# Mutating a minibinder against a halobacterial N-acetyltransferase

The target is an N-acetyltransferase from Halobacteria, possibly a single domain of it.

Target sequence: MSEYAVREELPTPETFVALREAAGMAERSVEAVERGLPNTVYGVTAVHEPTGDVVGMGRIVGDDGSVYHLCDMAVHPDHQRRGLGSRMMDALMAYVEETAPPSAYVNLMADVDGFYERWGFEATAPASEGMYYRVE

Starting binder: SEAQKRRLLRRARRAAARFDDPENRREFLEEVRELADSGLPLLAVASAYMRIHRRYVRREKRLREAREAREGR

Predicted structure:
Amino acid sequence: MSEYAVREELPTPETFVALREAAGMAERSVEAVERGLPNTVYGVTAVHEPTGDVVGMGRIVGDDGSVYHLCDMAVHPDHQRRGLGSRMMDALMAYVEETAPPSAYVNLMADVDGFYERWGFEATAPASEGMYYRVE
Amino acid sequence: SEAQKRRLLRRARRAAARFDDPENRREFLEEVRELADSGLPLLAVASAYMRIHRRYVRREKRLREAREAREGR
Repeated sequence: MSEYAVREELPTPETFVALREAAGMAERSVEAVERGLPNTVYGVTAVHEPTGDVVGMGRIVGDDGSVYHLCDMAVHPDHQRRGLGSRMMDALMAYVEETAPPSAYVNLMADVDGFYERWGFEATAPASEGMYYRVE
Repeated sequence: SEAQKRRLLRRARRAAARFDDPENRREFLEEVRELADSGLPLLAVASAYMRIHRRYVRREKRLREAREAREGR
């Protein structure tokens, strides 16, 4: 019996911001989140059923055809090490496998080693590197 | 807003173009149109769209597999 559910829904902007902060991820303004979340290709939340709290999230953005970017993967520190990241990744990758046409590019920016390879991801190095730019 | 409804419907039409079955396409577009006119908050619309779209993707896959099974005989 699992005390957690993974649901096909998007978090509120408030929950999105709170989960990123709790997980030590870079800030996103409320404006950016409010405008961006509705454009999500596919996304899930993890819910701690006894409390009703949303304690995890993950989503795919992109054009839903040629590029699928997995992002905003977070699990609240108090609920980590319970397999939630894996369960959310299973859901996201099931969507990709069901929907993406051949040759679609699926990517993410991994902040840990040895996790995402389970779903077939490979480092882009040395052929390329991830790069970022933050709008001020 | 009307701009948001139009964007949703364009997104749905692009997704529907990938379905081979005409009834699947028609029913998907009808359901998304109802969603667009539902009055639900934008984020709830986005969540519902994800679920609707995935349901029709799965239906299309089942229809394709059934046809291939018949033709593989």

Every structure and affinity change here is a computational prediction, not a measurement.

## p.Arg11Leu/p.Ser47Phe/p.His53Tyr/p.Arg54Tyr

What happens with leucine in binder helix 1 and three aromatic replacements in helix 3?

Prediction: Affinity decreases sharply. All four original residues form hydrogen bonds to the target, but this candidate cannot be placed reliably, leaving the cause unresolved.

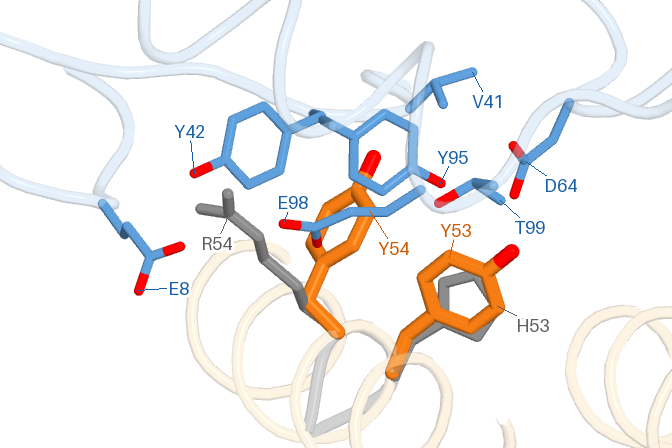
p.Arg54Tyr/p.His53Tyr overlaid on the starting pose near target Tyr42 and Tyr95, with old side chains gray, new ones orange and target residues blue. In every panel, a dashed line is a polar contact in that particular model; the discussion ignores those that don't recur across predictions.

## p.Leu43Tyr/p.Ser47Arg/p.His53Trp/p.Arg54His

How does helix 3 take three larger side chains and a histidine?

Prediction: Affinity drops steeply. No dependable binding arrangement emerges; crowding is one possible reason.

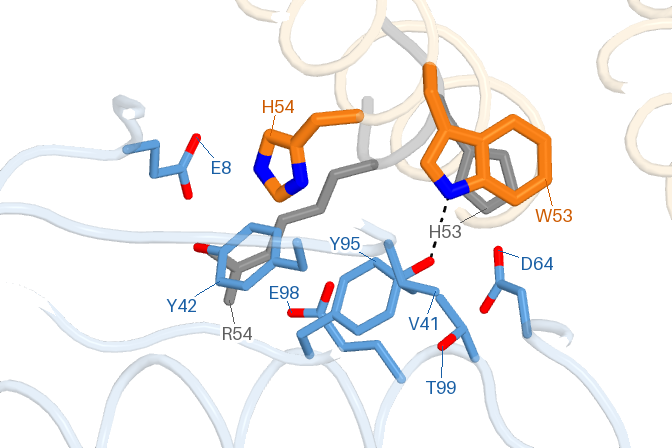
p.Arg54His/p.His53Trp near target Tyr42, Asp64 and Tyr95.

## p.Arg54His

And that histidine alone?

Prediction: Affinity increases, making this candidate the template for further mutations. Binder Arg54 forms salt bridges with target Glu8 and Glu98. His54 hydrogen-bonds to both, keeps the bond and packing with target Tyr42, and adds packing against target Tyr95. A compact polar ring seems to suit this acidic, aromatic patch.

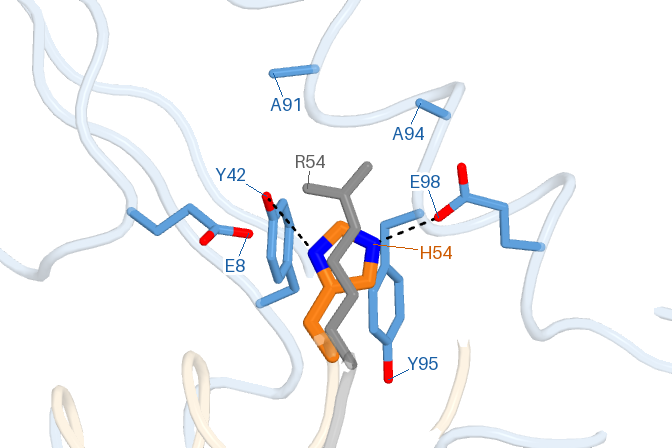
p.Arg54His among target Glu8, Tyr42, Tyr95 and Glu98.

## p.Ser47Asn

Does replacing a hydroxyl with an amide in helix 3 matter?

Prediction: Affinity is essentially unchanged, so serine stays. Both residues hydrogen-bond to the target's Leu10 backbone; asparagine's extra packing brings no evident benefit.

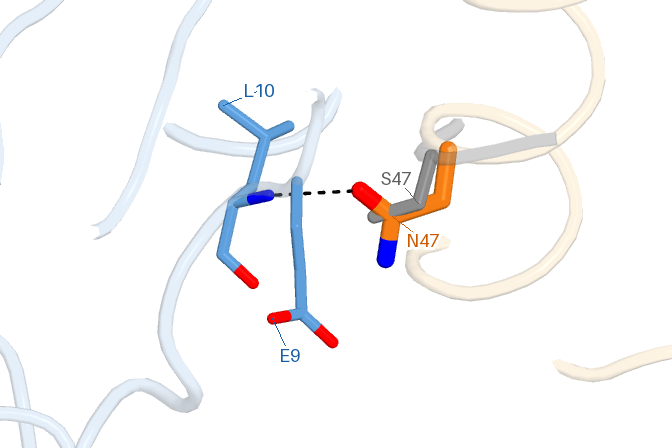
p.Ser47Asn beside target Glu9 and Leu10.

## p.Arg58His

What about histidine one turn beyond binder His54?

Prediction: Affinity decreases. Packing and a salt bridge with target Glu98 give way to a hydrogen bond, suggesting that reach and charge matter here.

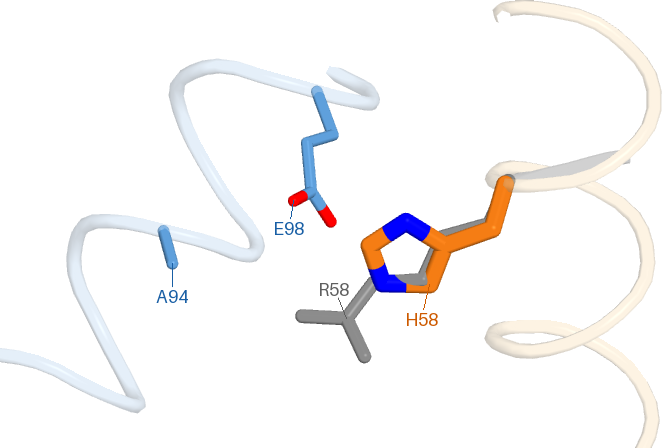
p.Arg58His beside target Ala94 and Glu98.

## p.Met50Val

Can valine stand in for methionine in helix 3?

Prediction: Affinity falls. Binder Met50 lies against target Glu9, Leu10, Tyr42 and Gly43. Valine reaches only Tyr42, probably because it is short and branched.

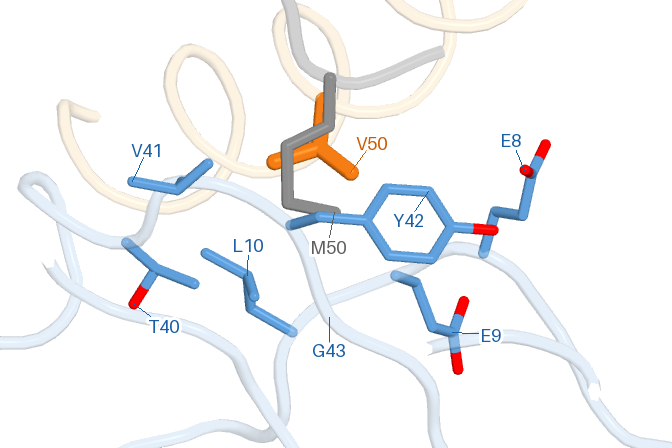
p.Met50Val facing target Leu10, Tyr42 and Gly43.

## p.Arg18Lys

Are these two positive residues interchangeable in helix 1?

Prediction: Affinity holds steady, and the template keeps arginine. A salt bridge with target Asp64 becomes a hydrogen bond to its backbone, apparently a fair trade.

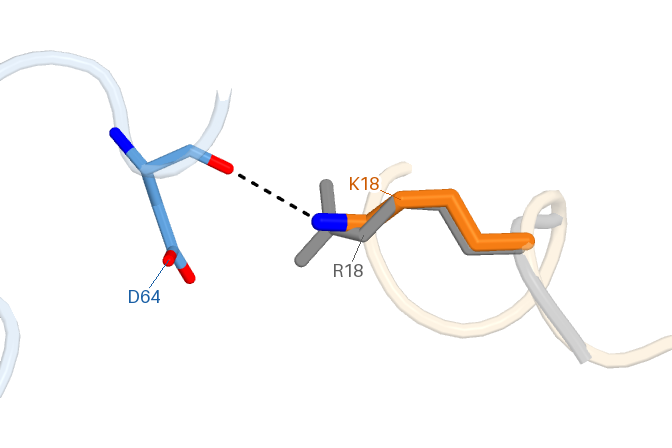
p.Arg18Lys beside target Asp64.

## p.Ala46Ser/p.Ser47Val/p.Met50Lys/p.His54Val

What if four helix 3 positions switch polarity?

Prediction: A large decrease in affinity follows, with no trustworthy model of the complex. Replacing binder Met50 and His54, both broadly engaged, plausibly contributes.

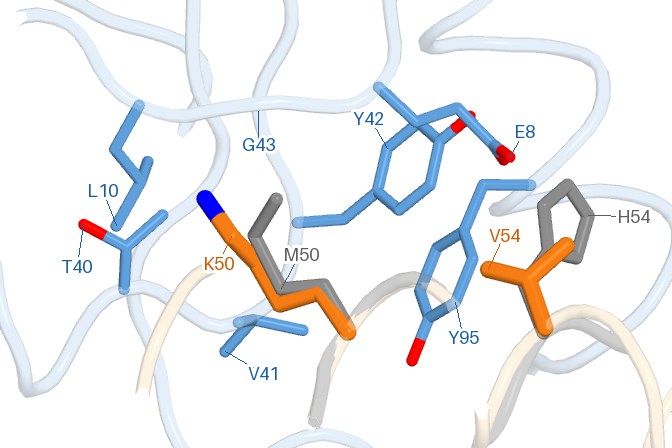
p.Met50Lys/p.His54Val overlaid on the template pose near target Leu10 and Tyr42.

## p.Ser47Asn/p.His53Lys/p.His54Arg/p.Glu65Ala

How does a more positive helix 3 fare?

Prediction: Affinity decreases. Binder Lys53 gains a salt bridge with target Asp64, and Arg54 restores those with target Glu8 and Glu98. However, position 54 stops packing against target Tyr95. Undoing the earlier histidine gain may outweigh the added charge pairs.

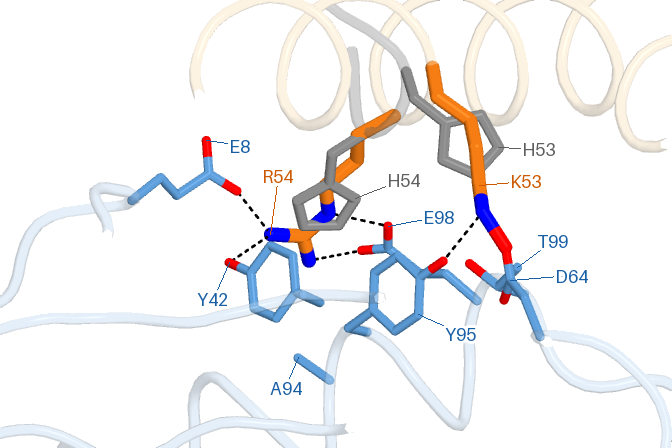
p.His54Arg/p.His53Lys near target Glu8, Asp64 and Glu98.

## p.Val57Tyr

What does an aromatic ring do at this helix 3 position?

Prediction: It lowers affinity. Tyrosine extends valine's packing from target Glu98 to Thr99, but binder His54 loses its hydrogen bond to target Tyr42. The bulk may disturb that neighboring interaction.

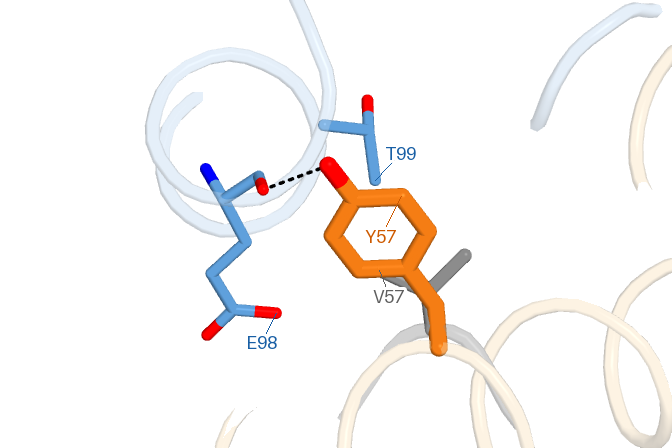
p.Val57Tyr beside target Glu98 and Thr99.

## p.Arg7Leu/p.Leu42Tyr/p.Arg51Lys/p.His54Arg

Suppose binder Arg54 returns with three other mutations across helices 1 and 3?

Prediction: Affinity decreases greatly. Binder position 7 loses its hydrogen bond to target Asn39, 51 its bond to the target's Glu8 backbone, and 54 its packing against target Tyr95. Binder Tyr42 still meets target Pro38. The losses may add up.

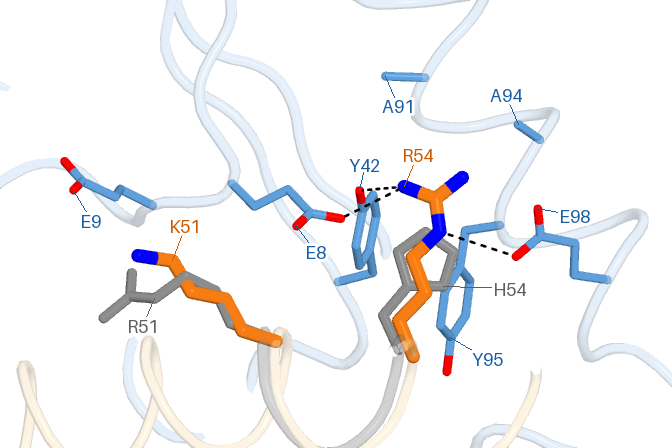
p.His54Arg/p.Arg51Lys near target Glu8, Tyr42 and Glu98.

## p.Leu42Ala

What comes of trimming this helix 3 leucine?

Prediction: Affinity barely moves, and leucine stays. Packing against target Pro38 disappears; it is either dispensable or offset by a new hydrogen bond from binder His53 to target Tyr95.

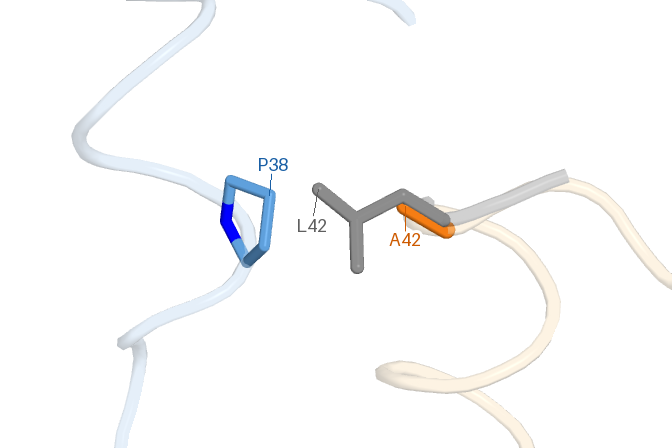
p.Leu42Ala beside target Pro38.

## p.Arg7Asn/p.Arg11Phe/p.Met50Thr/p.His54Ala

What if helix 1 sheds two charges while two helix 3 residues shrink?

Prediction: Affinity is much lower. The binding geometry is uncertain, though threonine and alanine may be too small to cover the surface around target Tyr42.

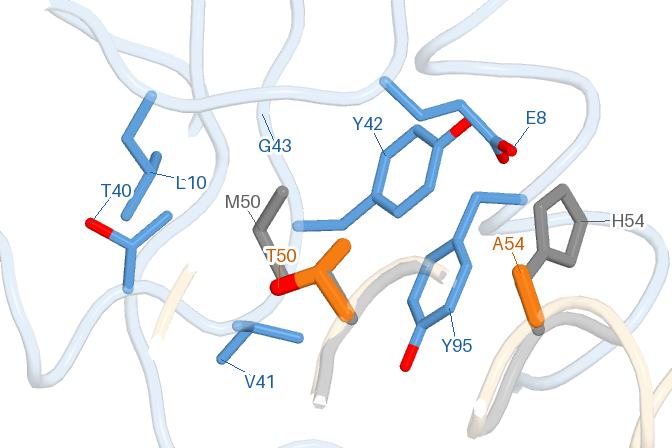
p.Met50Thr/p.His54Ala overlaid on the template pose near target Tyr42 and Tyr95.

## p.Leu43Glu

How is an acid received at this helix 3 position?

Prediction: Affinity declines. Leucine rests against target Leu10 and Leu37, whereas glutamate shifts to target Thr12 and Pro13, probably because its charge suits the hydrophobic patch poorly. Binder His54 also loses its bond to target Tyr42.

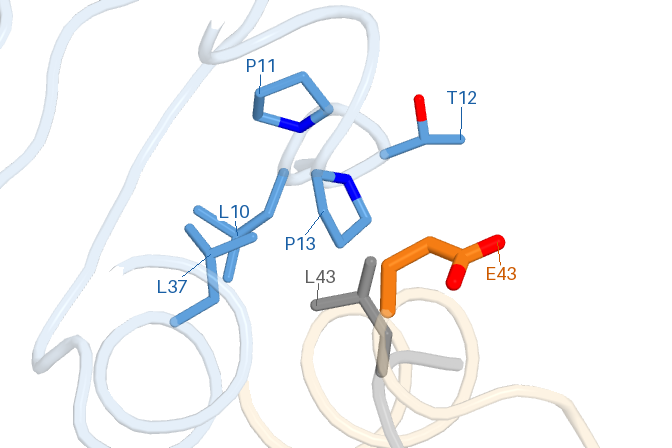
p.Leu43Glu among target Leu10, Thr12, Pro13 and Leu37.

## p.Val45Thr/p.Ser47Asn/p.Tyr56His/p.Lys61Leu

What happens when binder Asn47 comes with three other helix 3 mutations?

Prediction: Affinity rises, and all four enter the template. Binder Leu61 packs against target Glu98, which lysine only grazes. Binder Asn47 keeps the backbone bond to target Leu10 and touches Glu9 beside it. Positions 45 and 56 make no lasting contact. Added packing may explain the gain, but no mutation earns sole credit.

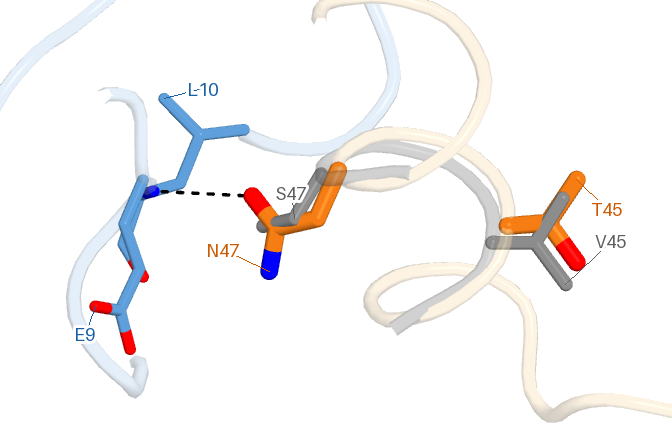
p.Ser47Asn/p.Val45Thr with target Glu9 and Leu10.

## p.Leu61Ser

Does serine serve as well as the new leucine?

Prediction: Affinity decreases. Serine hardly reaches target Glu98, and binder Asn47 loses contact with target Glu9. This suggests that leucine's packing matters: even glutamate offers a nonpolar stretch of side chain.

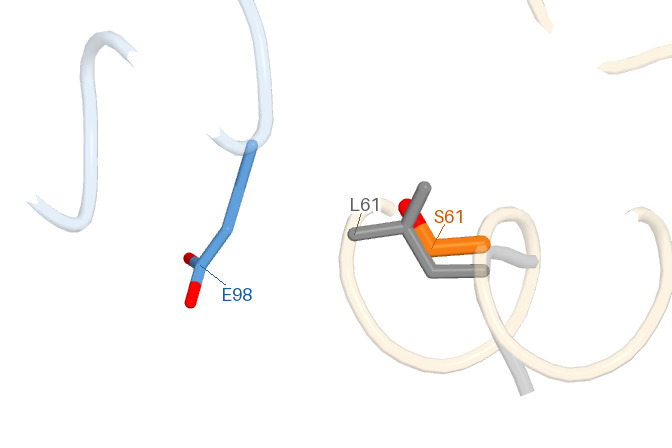
p.Leu61Ser beside target Glu98.

## p.Arg11Lys/p.Arg14Ala/p.Leu42Pro/p.His53Val

How do smaller residues across helices 1 and 3 fare?

Prediction: An increase in affinity makes this the template. Binder Pro42 and Val53 preserve packing against target Pro38 and Tyr95, respectively. Position 11 loses its bond to the target's Thr40 backbone, while 14 remains unengaged. Binder Arg18 and Val57 gain contacts with target Thr99, so the mutations together may improve the fit.

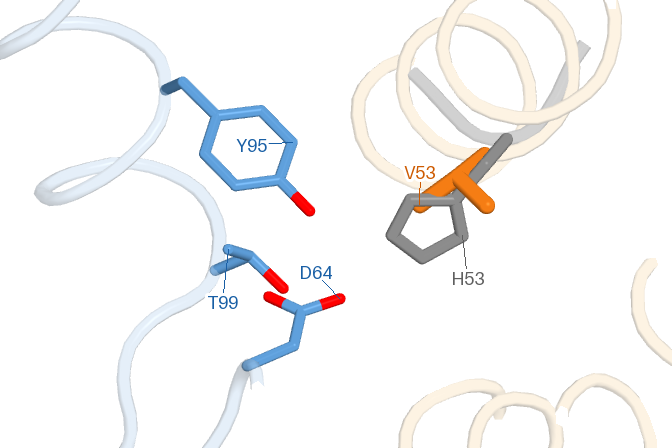
p.His53Val near target Asp64, Tyr95 and Thr99.

## p.Arg18His/p.Ala46Leu/p.Val57His/p.Arg58Val

What if two binder arginines go while two helix 3 residues grow?

Prediction: Affinity falls substantially. Binder Leu46 adds packing against target Leu10 and Thr40, but positions 18 and 58 lose their salt bridges with target Asp64 and Glu98. Those losses, with reduced packing elsewhere, probably dominate.

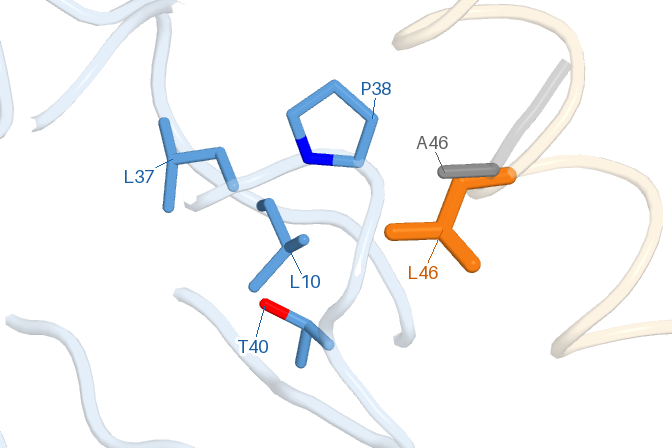
p.Ala46Leu among target Leu10, Pro38 and Thr40.

## p.Asn47Ile/p.Met50Ile/p.Arg51His/p.Arg58Leu

How does a more hydrophobic helix 3 behave?

Prediction: Affinity decreases markedly, and no reliable complex emerges. Isoleucine and leucine cannot reproduce the polar side-chain bonds of binder Asn47 and Arg58, which may contribute.

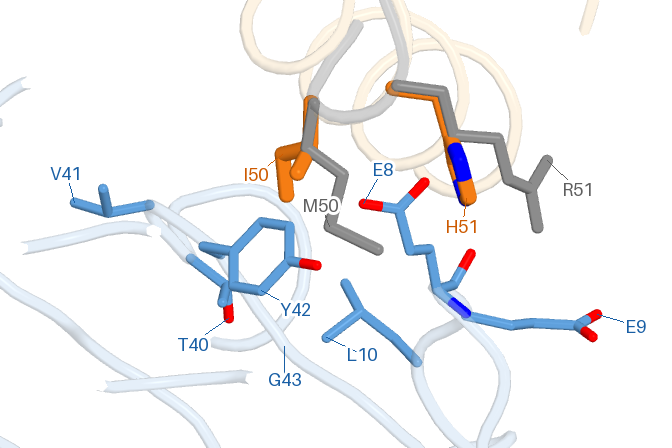
p.Met50Ile/p.Arg51His overlaid on the template pose near target Glu8 and Tyr42.

## What does this target want?

The best design carries p.Arg54His, then p.Val45Thr/p.Ser47Asn/p.Tyr56His/p.Lys61Leu, then p.Arg11Lys/p.Arg14Ala/p.Leu42Pro/p.His53Val. Its predicted affinity is far above the starting binder's, and its interface is modelled with confidence.

Final binder: SEAQKRRLLRKARAAAARFDDPENRREFLEEVRELADSGLPPLATANAYMRIVHRHVRRELRLREAREAREGR

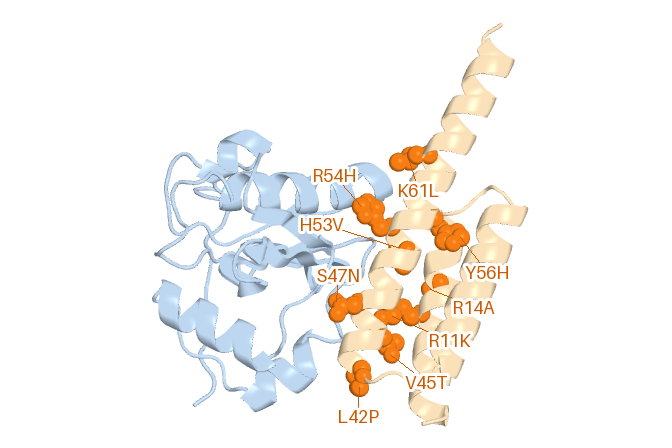
The final complex, with the target pale blue, the binder pale orange and mutated side chains as orange spheres.

The predictions favor an interface carried by binder helix 3. At its center, they prefer histidine at 54, among target Glu8, Tyr42, Tyr95 and Glu98, and long, flexible methionine at 50. Nonpolar side chains suit the flanks: leucine at 43 against target Leu10, and valine at 57 and leucine at 61 against target Glu98.

The favored polar links run from binder Arg58 to target Glu98, from arginine or lysine at 18 to target Asp64, and from binder Arg51 and serine or asparagine at 47 to the target backbone. Position 42 appears tolerant.

The predictions argue against an acid at 43, a bulky ring at 57, shorter side chains at 50, 58 or 61, and replacing several central contacts at once. Extra salt bridges or packing do not by themselves ensure higher predicted affinity.